# Nanobody substitutions against a PemK/MazF toxin

The target is a PemK/MazF family toxin from a type II toxin-antitoxin system of Planctomycetota.

Target sequence: MPSTTTCKTGDVVLVRFPFTDLTTHKRRPVLVVSPNEFSARHGDIVIVPLTSRAQGREFQLDKWREAGLINPTWLKALIATVAESLVEKRLGSLHPKDEGKVASVLGTLIEAKFIG

Starting nanobody: QVQLQESGGGLVQAGGSLRLSCAVSGITFSNSNVYWYRQAPGKQRELVAIIFLNGSTDYADSAKGRFTISRDNTKNTVYLQMDNLKPEDTAVYYCNAFYNFKDYWGQGTQVTVSS

Here is the predicted structure of the unmutated complex.
């Protein structure tokens, strides 16, 4: 039976997930943005992918090293739901100083009238 | 080139203590997270403790309050101090370093806790 990694809101985790390029076996760091209750009820997490490829200053984490990353890191403007079983490893947790950037990025992806 | 070497395992009575060490070479140790896993016979490998590259730590529920993970970046070594040991802690303990999106594993060290 495979080992299961439990994760929490704000965790930075490594997942095996084919995003836009749809390549198999890629492991990518992602930020967990779903509430803990969501994963407990559904066995899924909602994530925002992270990248070391520059995206724009408003997407760059200020405290990427404190979050467990070894290179300057940006949020991608992408949101996805993935099975928690695809989480391979916990790398760290989002630093509180970067929470406002995450909120801003999520606000660009979801129309306010659909939050409610 | 990358080597992880665990030491400090052995036989100990219930209630006793052991300190495991994991010496790491061949990577930039200060840029790695280090994990202790354990695997008892017939069971899945389970996470015991994490020390992140920033020095913060996390523990499995079974280890909280009894185990302490620490690192010494000058010696490239991670320690797992295990206190108040119980028979259910009997397992092979594995050190795992994550560096530059690759996992590196030690060979494991046996911990046996007798009643």

The target's site combines strands (Leu14, Arg27, Pro29, Glu88 through Gly92), a helix (Arg65, Glu66) and a loop (Gly68, Ile70). Numbering is sequential along each chain. All structures and binding effects here are computed, not measured. Each variant is built from and compared with the reference, the best design so far.

## Asn33 to Asp, Asn54 to Phe

Do these substitutions sacrifice binding strength? Yes, predicted strength falls sharply. In the reference, Asn33 (CDR1) and Asn54 (CDR2) hydrogen-bond to the target backbone at Leu91 and Glu66, respectively. Neither new side chain normally donates hydrogen bonds, which may explain why no reliable pose emerges.

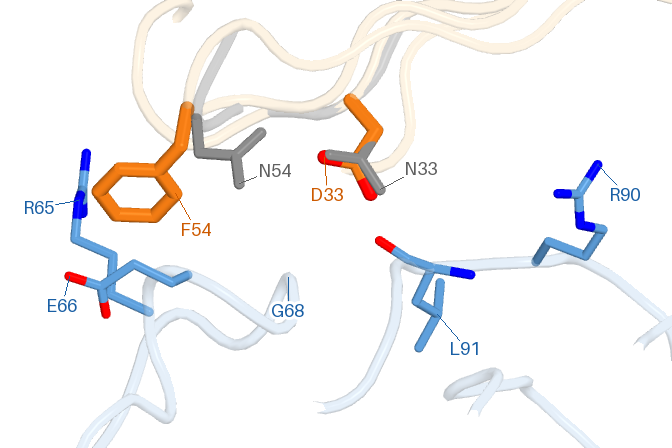
Asn33 to Asp and Asn54 to Phe are overlaid on the reference pose, old side chains gray, new ones orange, and target residues including Glu66 and Leu91 blue. Dashes in these pictures mark polar contacts in a single prediction; some don't hold up in repeat predictions, and the text doesn't count them.

## Tyr35 to Asn, Phe101 to Tyr

What's the binding outcome of this pair? A large predicted reduction. Tyr35 (CDR1) rests against target Lys89 and hydrogen-bonds to Arg90's backbone, while Phe101 (CDR3) covers target Leu14 and Pro29. The variant's placement is uncertain, but Asn may be too short to replace Tyr.

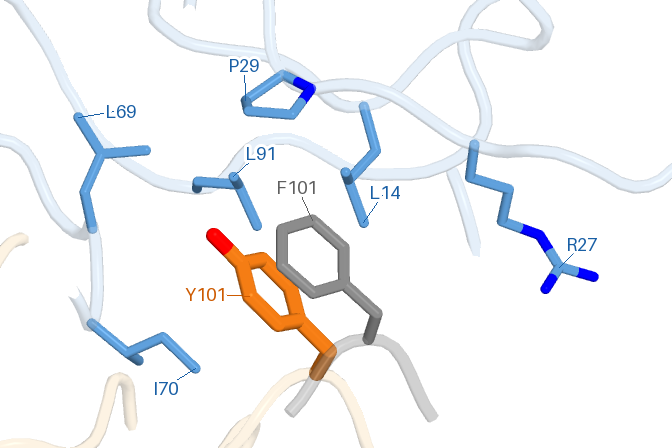
Phe101 to Tyr appears beside target Leu14, Arg27 and Pro29.

## Tyr35 to Val, Phe98 to Leu

Do these changes disrupt association? Yes, severely, in the prediction. Phe98 (CDR3) nestles among target Leu14, Lys89 and Leu91. Removing two aromatic rings plausibly leaves the strands poorly covered, though no dependable pose confirms it.

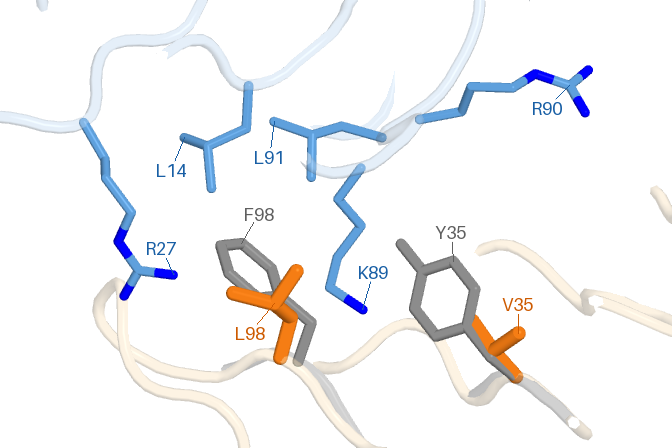
Tyr35 to Val and Phe98 to Leu are overlaid near target Leu14, Lys89 and Leu91.

## Tyr35 to Gly, Asp103 to Asn

If built, would this variant beat the reference? Probably not; it is predicted to fall far short. Asp103 (CDR3) forms salt bridges with target Arg27 and Lys89. Asn removes that charge and Gly the whole tyrosine side chain; either could leave the docking unresolved.

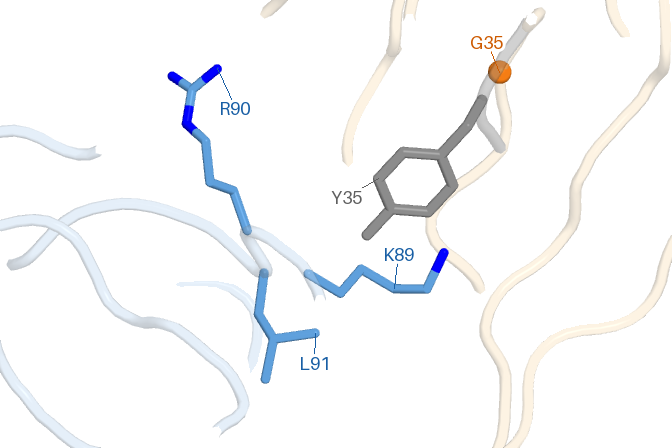
Tyr35 to Gly is overlaid near target Lys89 and Arg90.

## Asn31 to Ser, Phe98 to Trp

True or false: this pair would boost affinity. False; predicted affinity plunges. Asn31 (CDR1) hydrogen-bonds to target Arg65 and leans on Ile70. Ser may not reach them, and Trp may fit awkwardly, but the modelled complex is too uncertain to tell.

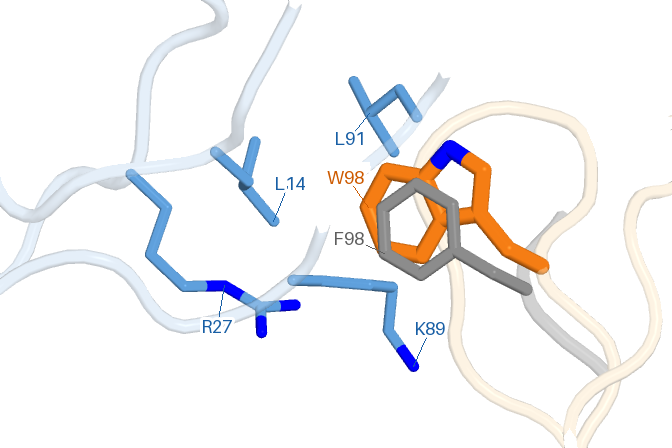
Phe98 to Trp appears with target Leu14, Lys89 and Leu91.

## Tyr35 to Phe, Asn96 to Gly

Would one anticipate weaker binding here? Yes, much weaker binding is expected. Phe lacks the hydroxyl that presumably bonds to target Arg90, and Gly cannot reproduce the hydrogen bond from Asn96 (CDR3) to target Lys89. No convincing pose results, and the two effects are inseparable.

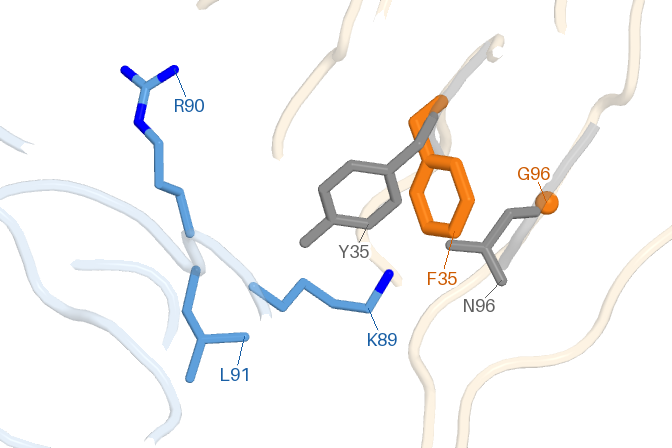
Tyr35 to Phe and Asn96 to Gly are overlaid near target Lys89 and Arg90.

## Asn54 to Arg, Asp103 to Asn

Does this variant sacrifice strength? Yes, a great deal of predicted strength. Asn54's backbone bond and Asp103's salt bridges give way to an ill-defined complex. Both substitutions make the nanobody more positive, probably unwelcome at a site rich in Arg and Lys.

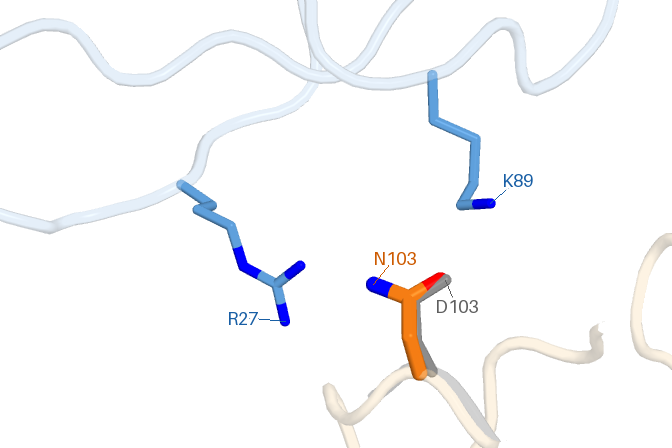
Asp103 to Asn is overlaid near target Arg27 and Lys89.

## Asn33 to Ile, Phe101 to Leu

What happens to binding here? A predicted improvement, making this the reference. Ile33 trades a hydrogen bond for nonpolar contact with target Leu91. Leu101 keeps its backbone bond to target Arg27 but leaves Leu14 and Pro29. Nanobody Leu53 also loses target Arg65, and Asn54 its bond to target Glu66. These contacts, mostly losses, don't explain the gain.

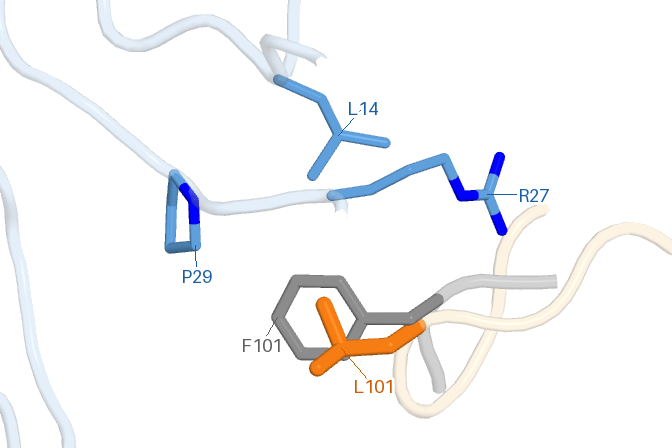
Phe101 to Leu appears beside target Leu14, Arg27 and Pro29.

## Asn31 to Trp, Asn54 to Tyr

Does this pair disrupt association? Yes, modelled association suffers badly. Asn31 sits against target Arg65 and Ile70, while Asn54 now only grazes target Glu66. Large rings may crowd this helix and loop, though their placement is unreliable.

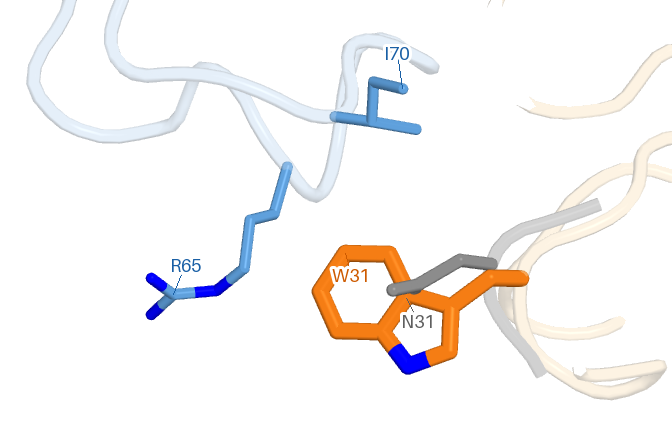
Asn31 to Trp appears with target Arg65 and Ile70.

## Leu53 to Tyr, Asn54 to Lys

Once built, would this variant outbind the reference? Probably not; predicted binding is far poorer. Leu53 (CDR2) lies against target Gly68, where Tyr may be too bulky, and Lys54 could repel target Arg65. No clear pose settles the matter.

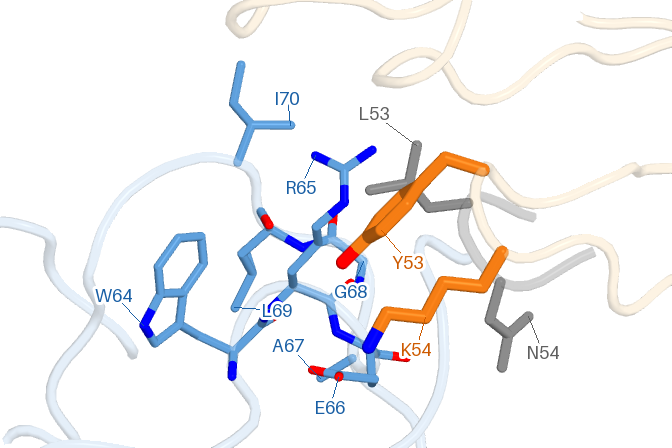
Leu53 to Tyr and Asn54 to Lys are overlaid near target Arg65, Glu66 and Gly68.

## Asn31 to Asp, Ile33 to Asn

True or false: these substitutions would raise affinity. True; predicted affinity climbs greatly, and both carry forward. Asp31 turns the hydrogen bond with target Arg65 into a salt bridge, still touching Ile70. Asn33 recovers its bond to target Leu91, while nanobody Leu53 and Tyr99 pick up target Arg65 and Ile70, respectively. The charge pairing likely helps, but is not tested alone.

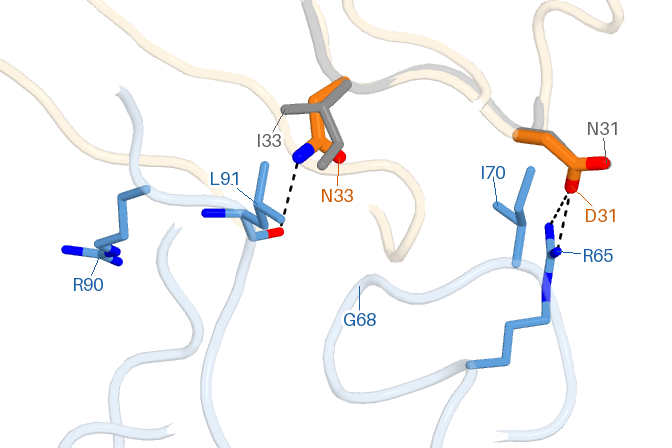
Asn31 to Asp and Ile33 to Asn appear with target Arg65, Ile70 and Leu91.

## Asn33 to Asp, Leu53 to Phe

Should one expect this variant to bind less well? Yes, far weaker binding is predicted. Asp33 may repel the backbone oxygen of target Leu91, and Phe may not fit Leu53's place against target Arg65 and Gly68. As before with Asp33, the docking is indeterminate.

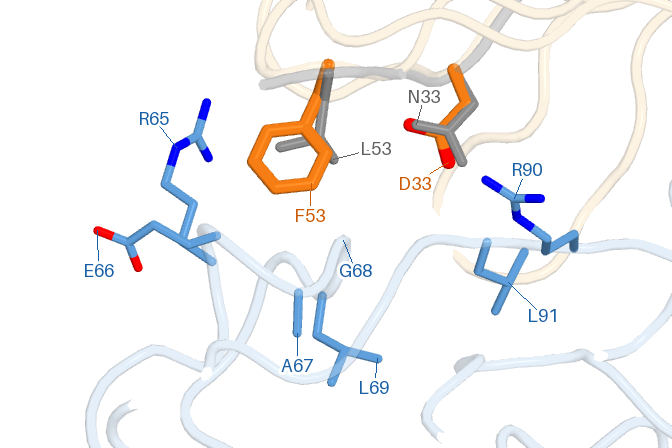
Asn33 to Asp and Leu53 to Phe are overlaid near target Arg65, Gly68 and Leu91.

## Asp58 to Glu, Phe98 to Trp

Do these changes cost binding strength? Yes, the computed cost is large. Glu58 (CDR2) keeps the salt bridge to target Arg90 and adds packing, and Trp98 keeps Phe's partners. However, nanobody Tyr99 loses target Ile70, and Leu101 its bond to target Arg27, suggesting that added bulk displaces CDR3.

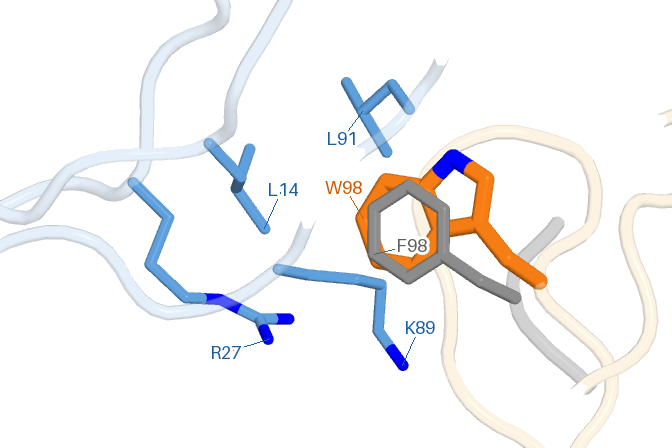
Phe98 to Trp appears beside target Leu14, Arg27 and Leu91.

## Phe52 to Lys, Tyr99 to His

How does binding respond to this pair? With a steep predicted reduction. Phe52 (CDR2) spreads across target Arg90, Leu91 and Gly92, and Tyr99 (CDR3) touches target Ile70. Swapping a ring for a positive charge beside Arg90 may be why no trustworthy pose appears.

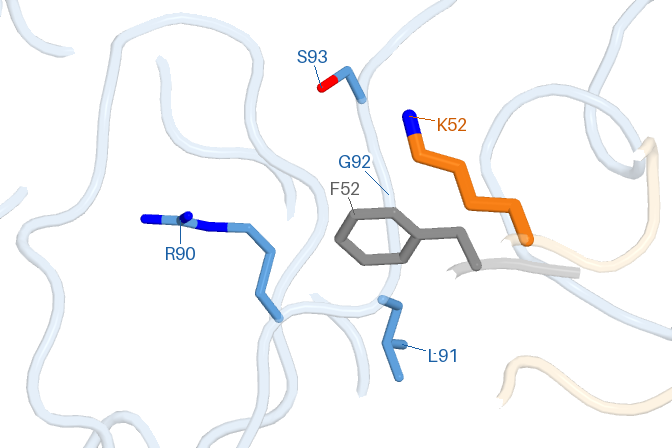
Phe52 to Lys appears with target Arg90, Leu91 and Gly92.

## Asn96 to Leu, Tyr99 to Asn

Is association disrupted here? No, it is predicted to strengthen, and this becomes the reference. Leu96 merely brushes target Lys89, which loses hydrogen bonds with nanobody Asn96 and Tyr37. Asn99 leaves target Ile70 and finds no lasting partner. The contacts leave the improvement unexplained.

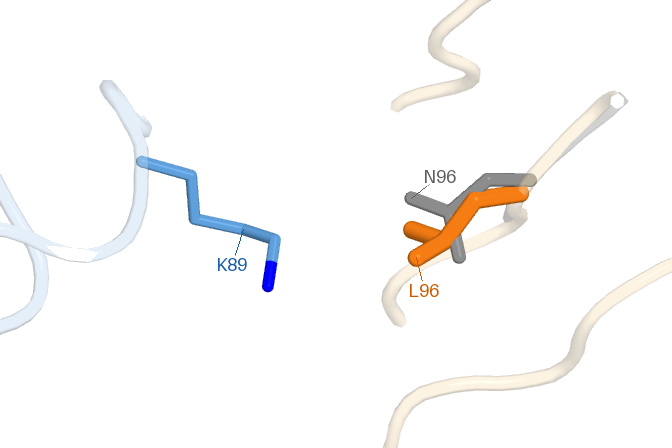
Asn96 to Leu appears beside target Lys89.

## Leu53 to Ile, Lys102 to Asn

Assuming it were built, would this variant beat the reference? Probably not; they are predicted to be about even, so the reference stays. Ile53, similar to Leu in size and chemistry, keeps target Arg65 and Gly68. Position 102 (CDR3) hardly reaches target Arg27 either way.

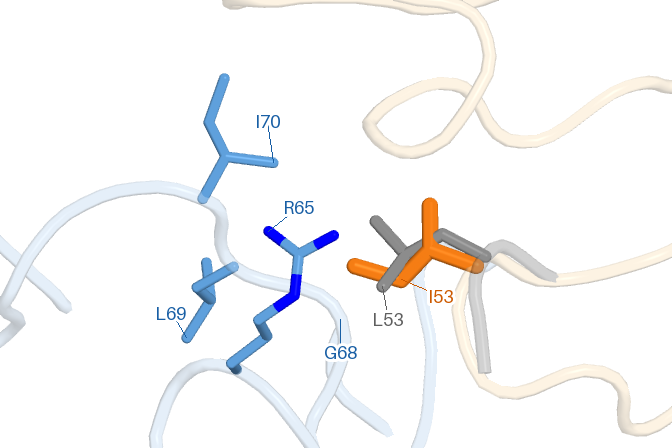
Leu53 to Ile appears with target Arg65 and Gly68.

## Phe52 to Met, Leu96 to Asn

True or false: this pair would increase affinity. False; predicted affinity goes down. Met52 holds target Arg90 and Leu91 but not Gly92, and nanobody Leu53 loses target Arg65, although Asn96 regains its bond to target Lys89. Thinner packing, the reversal at 96, or both may be responsible.

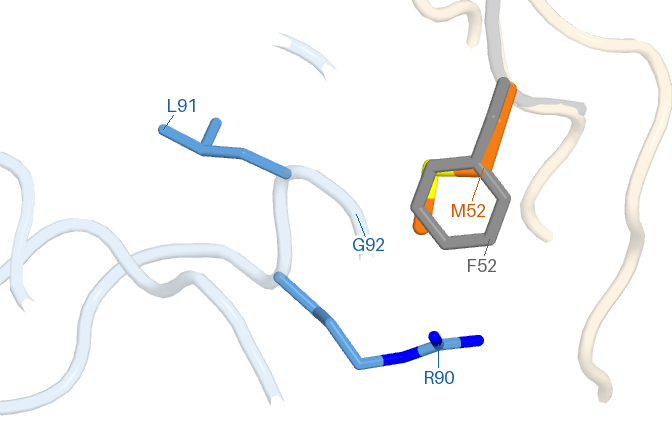
Phe52 to Met appears beside target Arg90, Leu91 and Gly92.

## Tyr35 to Asp, Asn54 to His

Would one anticipate poorer binding from this variant? Yes, far poorer binding is predicted. Despite a charge that complements target Lys89, Asp probably lacks Tyr35's reach and surface, and His54 may miss the backbone of target Glu66. The new geometry remains doubtful.

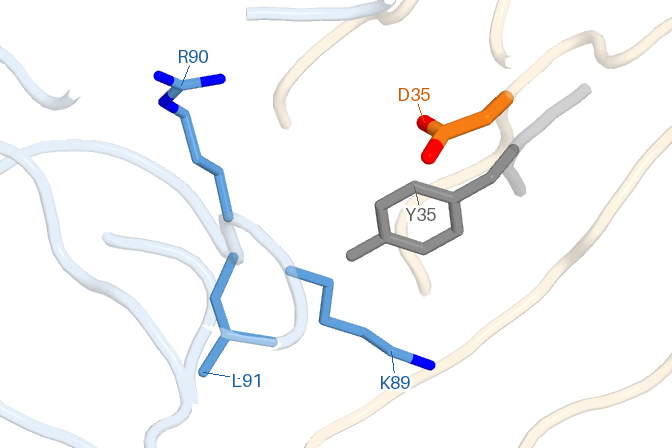
Tyr35 to Asp appears with target Lys89 and Arg90.

## What does this target want from a binder?

The best design carries Asn31 to Asp, Asn96 to Leu, Tyr99 to Asn and Phe101 to Leu. It is predicted to bind far better than the start, with a confidently modelled interface.

Final nanobody: QVQLQESGGGLVQAGGSLRLSCAVSGITFSDSNVYWYRQAPGKQRELVAIIFLNGSTDYADSAKGRFTISRDNTKNTVYLQMDNLKPEDTAVYYCLAFNNLKDYWGQGTQVTVSS

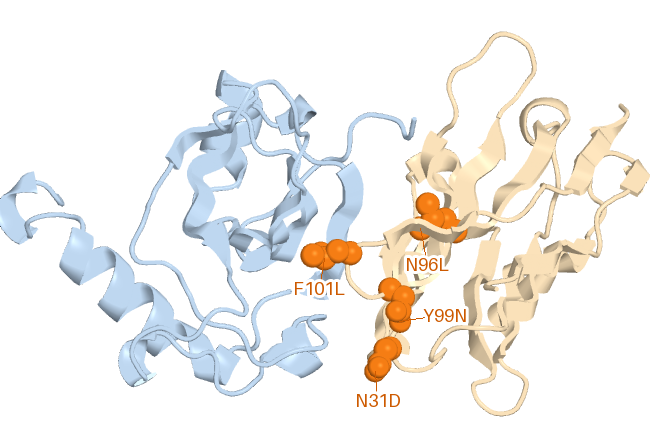
The final complex shows the target pale blue, the nanobody pale orange, and substituted side chains as orange spheres.

The predictions favor acids facing the target's positive charges: nanobody Asp31 at Arg65, Asp58 at Arg90, and Asp103 at Arg27 and Lys89, despite target Glu88 nearby. They favor the nanobody's aromatic Tyr35, Phe52 and Phe98 over the strands, its small amides Asn33 and Asn54 against backbone, and Leu or Ile at 53. Nanobody Ser30 and Leu101 bond through their backbones to target Arg65 and Arg27, while Asn100 meets target Ile70.

Although paired substitutions blur individual effects, the predictions argue against replacing nanobody Tyr35 or Phe98, neutralizing Asp103, placing Asp at 33, or adding positive charge or new rings to CDR2.